Student: Which surface of the target does this nanobody cover? The target is the bacterial CRISPR-associated endoribonuclease Cas2: MDATWFVVVSYDISDDARRNQAAQLLLDYGVRVQRSVYECRLDADAFARMKARLETIIDWETDSVRYYFLCRRCEDRTETSGQGRPPMGEPASVVI

The starting nanobody is: QVQLQESGGGLVQPGGSLRLSCAASGFTPSIAAMGWFRQAPGKEREFVAASTWTGVKTNYADSVKGRFTISTDNAKNTVYLQMNSLNSGDTAVYYCAAAVTLRGRNREAEEYDYWGQGTQVTVSS

Predicted structure:
């Protein structure tokens, strides 16, 4: 079976319309854990599709996007405080 | 870690064409953007072109716009630079680079995390 990655997507988008579009897109793939941070569990094909769609939305000059890939053990060591959420488990919504 | 290997450089007459290739290996899903830079003897390395990894967006230095085309083939983990209408000012070592962050249209060398060894392009005058 193809590997599933735990990907944290972080963005900095100042425009309200583009930010809303990015947020709606990322909810198709994962869970919002901070205002501009999403945790996604994706196979390679789903990640490639998400990445391509996000590239279409952003303004490459003014916006930024970064992808962090966490190993399984690294996920388990993620800590939260305040209003933060723990890392997402195996989500039913990974399928596209 | 990502490793990059350029190929396709060589000697070409003015007005000619070359296609450079850059093969990426390692953990390529982390790549957000690919870029081409060049450095002529005695000059600073300069931006040539960049593409988002999936090829959705591209941008070019003014000096090459309309003559050069960057493209990607993600199935082969390869980025290309098609160079047309070459002139003596295009003579340089061309470097492929990969960045893990999209920002600022990825025009600055310091935004790139991985670099190839370079391939020489020489346009005879």
């Amino acid at each position: 079976m193809d590997a599933t990655w735990f990907v944290v997507v972080s963005y900095d988008i100042s425009d309200d319309a583009r930010r809303n579009q990015a947020a709606q897109l990322l909810l198709d793939y994962g869970v919002r854990v901070q205002r501009s941070v999403y945790e996604c569990r994706l196979d390679a094909d789903a990640f490639a599709r998400m990445k391509a769609r996000l590239e279409t939305i952003i303004d490459w000059e003014t916006d930024s996007v970064r992808y962090y890939f966490l190993c399984r053990r690294c996920e388990d060591r993620t800590e939260t405080s305040g209003q933060g959420r723990p890392p997402m488990g195996e989500p039913a919504s990974v399928v596209i | 870690q990502v490793q990059l290997q350029e190929s396709g450089g060589g000697l070409v007459q003015p007005g000619g064409s070359l296609r450079l290739s850059c093969a990426a290996s390692g953990f390529t899903p982390s790549i957000a953007a690919m870029g081409w830079f060049r450095q002529a003897p005695g000059k600073e390395r300069e931006f040539v072109a960049a593409s988002t990894w999936t090829g959705v967006k591209t941008n070019y230095a003014d000096s090459v716009k309309g003559r050069f085309t960057i493209s990607t083939d993600n199935a082969k983990n390869t980025v290309y630079l098609q160079m047309n209408s070459l002139n003596s000012g295009d003579t340089a070592v061309y470097y492929c680079a990969a960045a893990v962050t999209l920002r600022g249209r990825n025009r600055e060398a310091e935004e790139y995390d991985y670099w190839g060894q370079g391939t020489q392009v020489t346009v005879s005058s």

Tutor: It covers a helix bearing Lys51 and Glu55, a loop bearing Trp60 and Glu61, and strands that include Trp5, Val65, Arg66 and Phe69. Numbering is sequential along each chain, without an antibody scheme. Every structure and outcome here is computed, and none is measured. Each variant is compared with the reference, the best design so far, and its swaps are kept only if it does better.

Student: True or false: L102V with N106T in the binder would favor binding.

Tutor: False; predicted binding is far weaker. Leu102 rests on target Ile58 and Trp60 and pairs backbones with Val65, while binder Asn106 hydrogen-bonds to that tryptophan. The variant has no reliable pose, but shorter, branched side chains may fit this patch poorly.

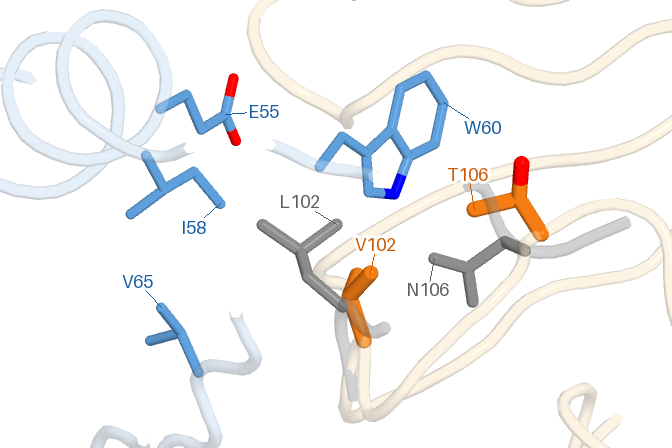
L102V and N106T overlaid on the reference pose, with old side chains gray, new ones orange, and target Glu55, Ile58, Trp60 and Val65 blue. Each close-up shows one of several predicted models, with close polar atoms joined by dashes; some don't hold up in repeat predictions, and the text doesn't count them.

Student: Is the T52K, N59I variant a tighter or looser binder?

Tutor: Much looser, as modelled. Binder Thr52 hydrogen-bonds to target Glu55 and lies against Trp60, which binder Asn59 only grazes. The new contacts are uncertain; lysine may be too long here despite its complementary charge.

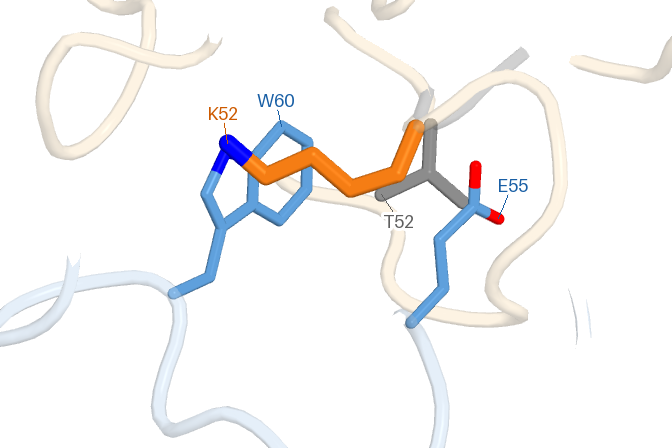
T52K overlaid on the reference pose beside target Glu55 and Trp60.

Student: With only R103G and R105W changed, would binding remain the same?

Tutor: No, it is predicted to fall sharply, leaving no clear pose. Arg103 touches target Ser64, and Arg105 lies against target Trp60 and Glu61. Added flexibility or a bulky ring might unsettle CDR3.

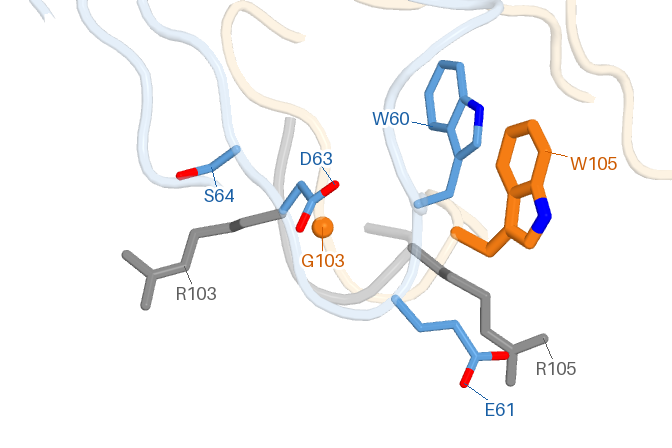
R103G and R105W near target Trp60, Glu61 and Ser64.

Student: True or false: T101Q with R103L would favor binding.

Tutor: False; predicted binding is about unchanged, so the reference stays. Gln101 keeps threonine's hydrogen bond to target Arg66 and adds packing, while Leu103 only brushes target Ser64. Binder Ala32 and Leu102 gain contacts, but Lys57 loses its bond to target Glu55, so the effects may cancel.

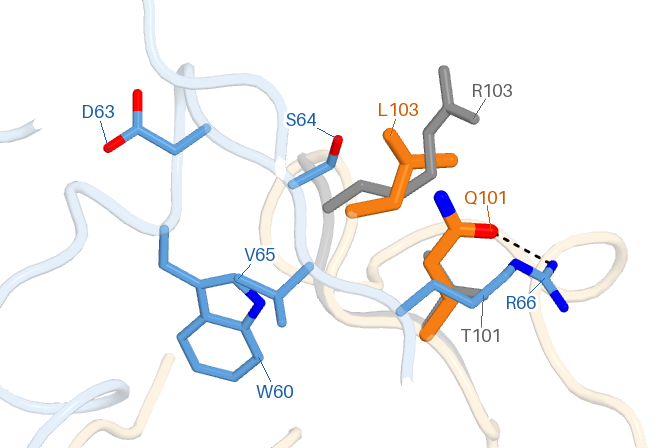
T101Q and R103L near target Ser64 and Arg66.

Student: Does F27I with S30D bind more tightly or more loosely?

Tutor: Far more loosely, by prediction. Phe27 and Ser30 both lean on target Phe69. Losing a ring or placing a charge beside that hydrophobic group could hurt, though the variant cannot be placed reliably.

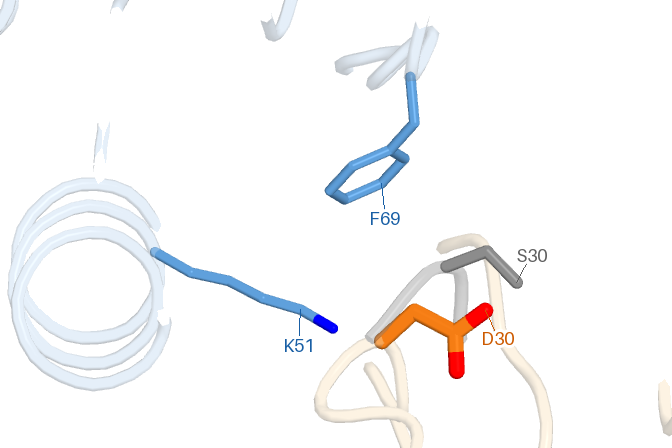
S30D beside target Lys51 and Phe69.

Student: Would K57H with N59P leave binding the same?

Tutor: No, a large drop is expected, with the pose unresolved. Lys57 hydrogen-bonds to the target backbone at Glu55 and Ile58. Histidine may lack that reach, and proline at 59 may distort the binder's strand.

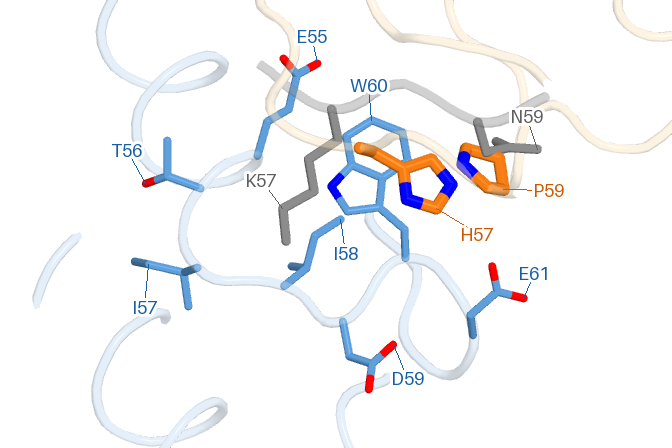
K57H and N59P near target Glu55, Ile58 and Trp60.

Student: True or false: T54L with L102I would favor binding.

Tutor: False; modelled binding is weaker, with no dependable pose. Leucine lacks the hydroxyl that Thr54 offers target Glu55, and isoleucine changes the shape presented to target Ile58 and Trp60. Either could matter.

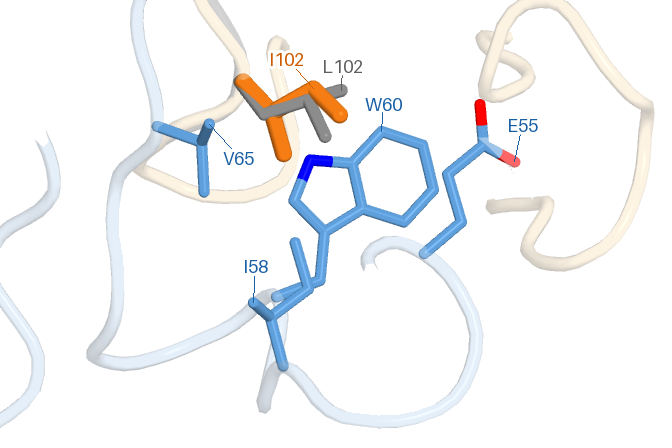
L102I beside target Ile58, Trp60 and Val65.

Student: Is L102I paired with V56Y tighter or looser than the reference?

Tutor: Much looser in the prediction. Binder Val56 sits against Ala52, Glu55 and Thr56 of the target helix, where tyrosine may be too large. Its placement is unclear, and L102I could share the blame.

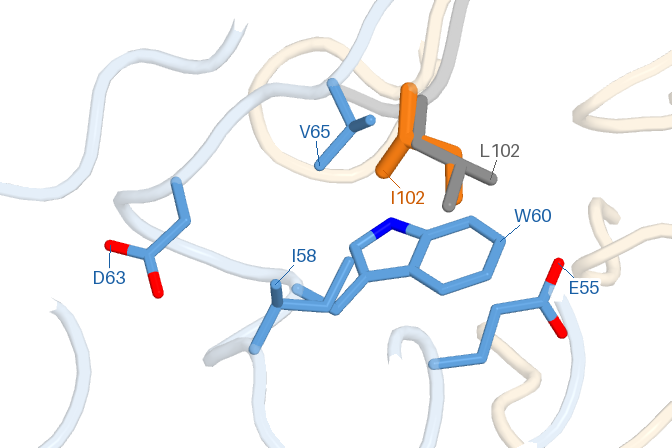
L102I among target Ile58, Trp60, Asp63 and Val65.

Student: Would binding hold steady with T54D and N106I?

Tutor: No, computed binding falls steeply. No trustworthy pose emerges, but aspartate would bring negative charge toward target Glu55, and isoleucine cannot reproduce Asn106's hydrogen bond to target Trp60.

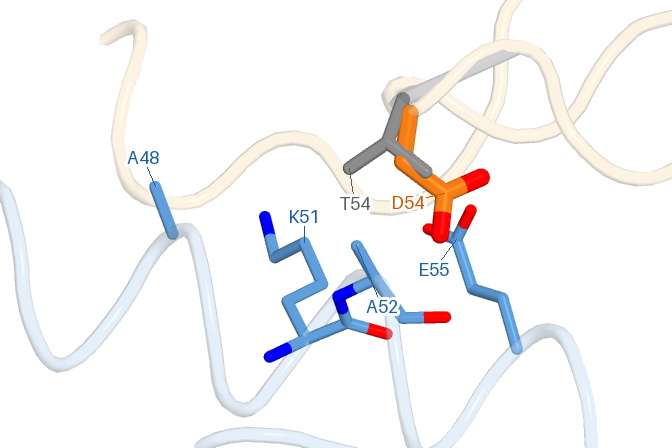
T54D overlaid on the reference pose near target Lys51, Ala52 and Glu55.

Student: True or false: K57R with R105F would favor binding.

Tutor: False; it is predicted to disfavor binding strongly, and the geometry is uncertain. Arginine keeps Lys57's charge, but its broader tip may not suit the target backbone. Phenylalanine at 105 puts a rigid ring beside target Glu61.

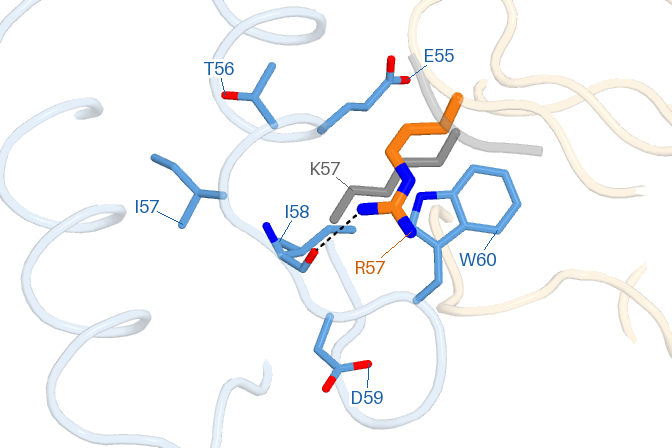
K57R beside target Glu55, Thr56, Ile58 and Trp60.

Student: Is the T101V, R105G variant tighter or looser?

Tutor: Tighter, as predicted, and it becomes the reference. Val101 trades a hydrogen bond with target Arg66 for packing. Gly105 gives up arginine's packing but keeps the backbone bond to target Trp60. Binder Arg107 gains a salt bridge to target Glu61, Asn59 settles against target Trp60, and Lys57 adds a bond to target Thr56. Glycine may let the loop rearrange, although neither swap is tested alone.

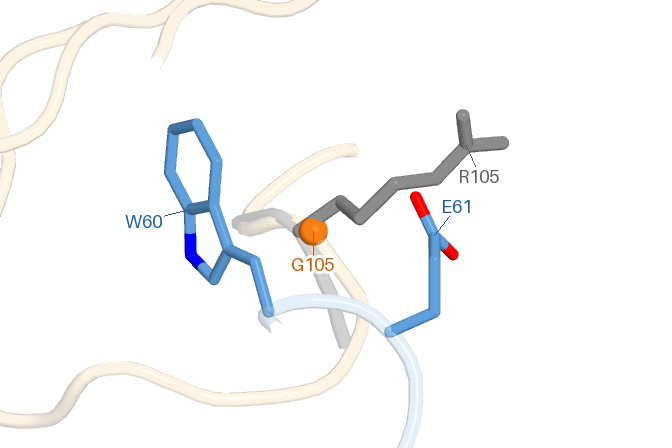
R105G beside target Trp60 and Glu61.

Student: Would adding F27Y and G105Y leave binding unchanged?

Tutor: No, predicted binding decreases greatly, without a settled pose. Tyr27 adds a hydroxyl where phenylalanine meets target Phe69. Tyr105 may hinder the backbone's approach to target Trp60, consistent with the earlier variants carrying rings there.

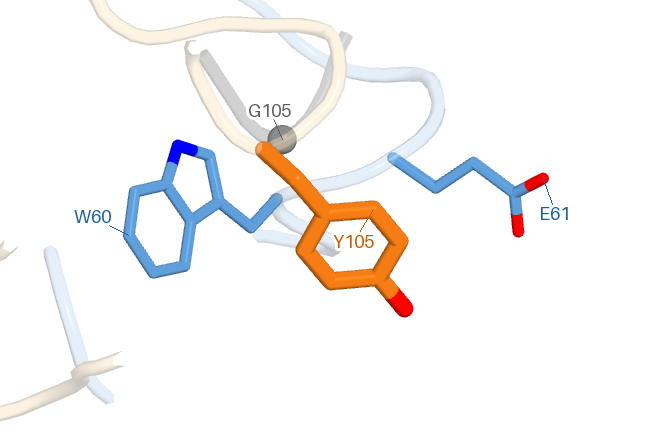
G105Y beside target Trp60 and Glu61.

Student: True or false: L102W with R103L would favor binding.

Tutor: False; expected binding is far weaker, and the new contacts are unknown. R103L is tolerated alongside T101Q, so suspicion falls on tryptophan crowding leucine's place against target Ile58 and Trp60.

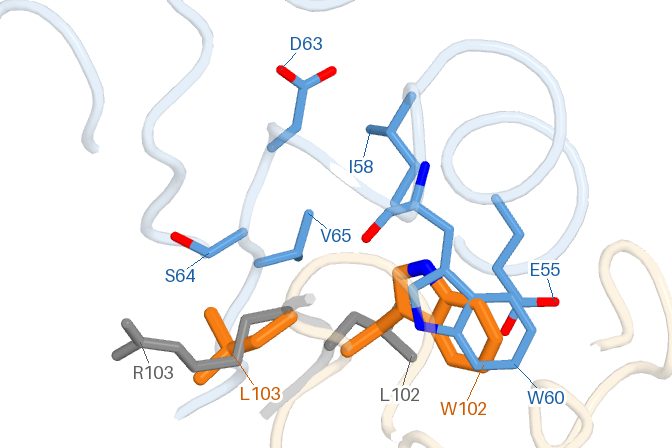
L102W and R103L overlaid on the reference pose near target Ile58, Trp60 and Ser64.

Student: Tighter or looser with W53Y and K57Y?

Tutor: Far looser, according to the prediction. Trp53 lies along target Lys51, and Lys57 bonds to the target backbone at the helix's end. The variant's arrangement is unresolved, but tyrosine probably replaces lysine's flexible, charged tip poorly.

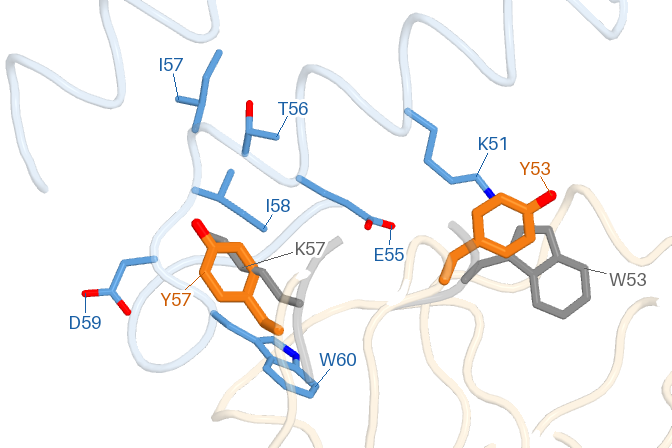
W53Y and K57Y near target Lys51, Glu55, Ile58 and Trp60.

Student: Would binding stay the same with L102P and N106A?

Tutor: No, it drops heavily in the model, which yields no firm pose. Proline has no amide hydrogen and could disrupt backbone pairing with target Val65, while alanine removes the side-chain bond to target Trp60.

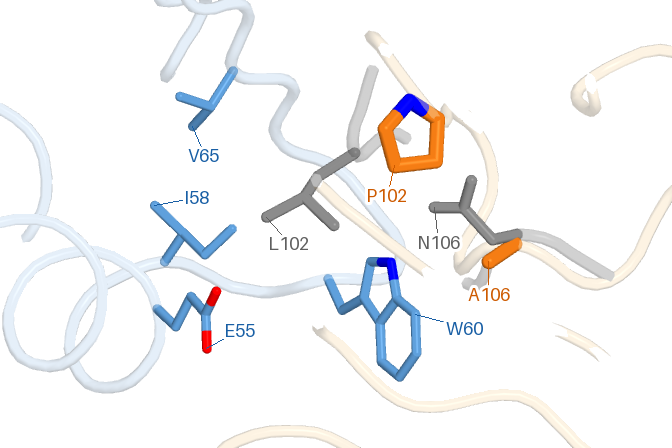
L102P and N106A overlaid on the reference pose near target Trp60 and Val65.

Student: True or false: L102K with R107H would favor binding.

Tutor: False; predicted binding is much poorer. Lysine would put a charge against target Ile58 and Trp60, and histidine would probably lose Arg107's salt bridge to target Glu61. There is no reliable structure to confirm either.

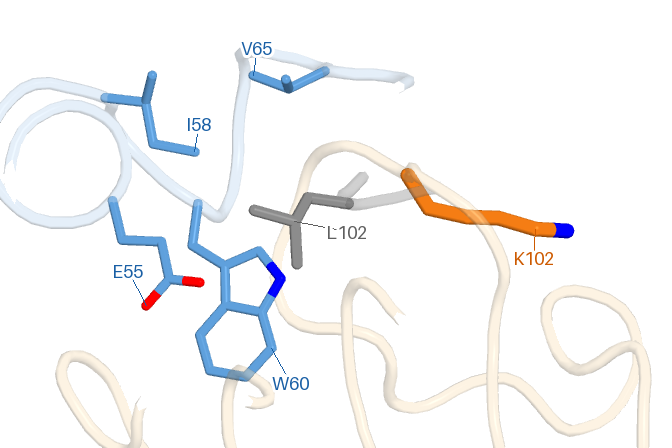
L102K overlaid on the reference pose near target Ile58, Trp60 and Val65.

Student: Is the T52I, G104M variant tighter or looser?

Tutor: Much looser, as computed. Ile52 still touches target Glu55 and Trp60 but loses threonine's hydrogen bond, while Met104 retains the backbone bond to target Trp60. Despite some new packing elsewhere, binder Trp53 and Thr54 lose their packing against target Lys51. The missing hydroxyl is a plausible cause, as is strain from replacing glycine.

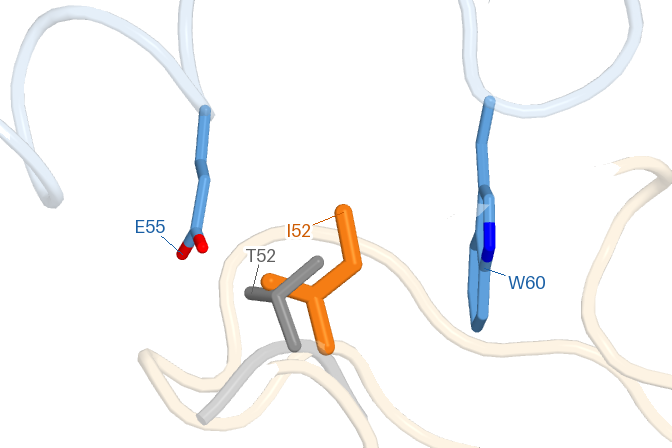
T52I beside target Glu55 and Trp60.

Student: If F27M and R103F were the only differences, would binding remain the same?

Tutor: No, a large decrease is predicted. Met27 still meets target Phe69, but Phe103 only skims target Ser64. Binder Val56 loses contact with target Ala52, and Lys57 its bond to target Thr56. These modest changes do not readily explain so large a drop.

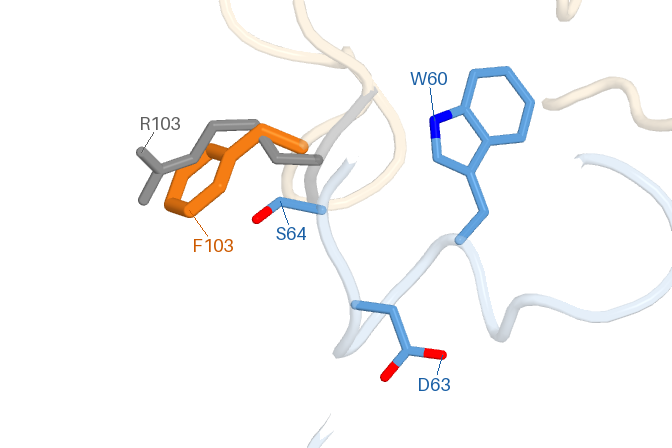
R103F near target Trp60, Asp63 and Ser64.

Student: True or false: T54S with V100S would favor binding.

Tutor: True, by prediction, and both swaps are kept. Ser54 preserves the hydrogen bonds to target Glu55 with less packing against the helix. Ser100, like valine, hardly reaches the target. Binder Phe27, Pro29 and Ala32 gain contacts with target Trp5, Phe47 and Tyr67, respectively, while Val56 leaves target Ala52. Smaller side chains may let CDR1 settle closer, but the credit cannot be divided.

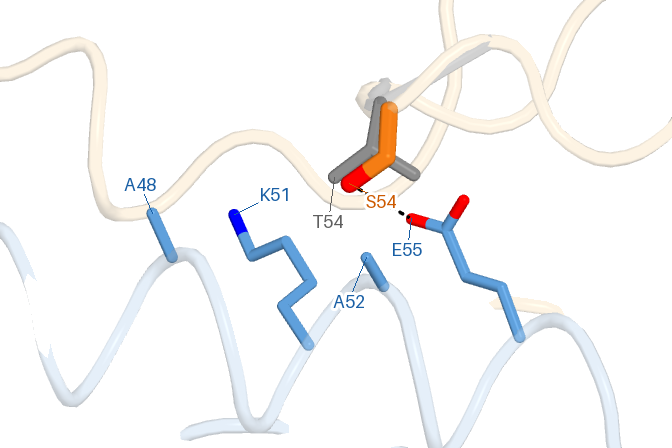
T54S near target Lys51, Ala52 and Glu55.

Student: Which design is best overall?

Tutor: The one carrying T54S, V100S, T101V and R105G. It is predicted to bind far better than the start, with moderate confidence in its interface. Its sequence is: QVQLQESGGGLVQPGGSLRLSCAASGFTPSIAAMGWFRQAPGKEREFVAASTWSGVKTNYADSVKGRFTISTDNAKNTVYLQMNSLNSGDTAVYYCAAASVLRGGNREAEEYDYWGQGTQVTVSS

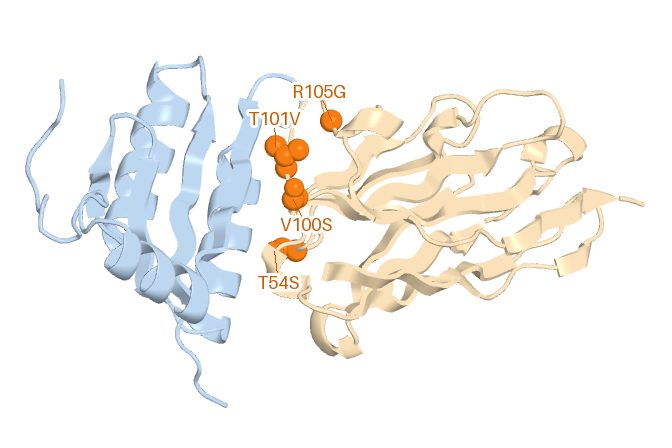
The final complex, with Cas2 pale blue, the nanobody pale orange and side chains that differ from the start as orange spheres.

Student: What does this target want from a binder?

Tutor: The predictions favor surrounding target Trp60 with binder Leu102 for hydrophobic packing, Asn106 for a hydrogen bond, and glycines at 104 and 105 for backbone pairing. Along the helix, they favor small hydroxyl side chains at binder positions 52 and 54 for target Glu55, with Lys57 reaching the target backbone. At the edges, binder Phe27 and Pro29 cover target Trp5 and Phe69, Val101 meets target Arg66, and Arg107 pairs with target Glu61.

They disfavor variants that replace binder Phe27, Lys57, Leu102 or Asn106, remove the hydroxyl at 52 or 54, or put an aromatic ring at 105. Because the swaps come in pairs, each single-position preference remains an inference.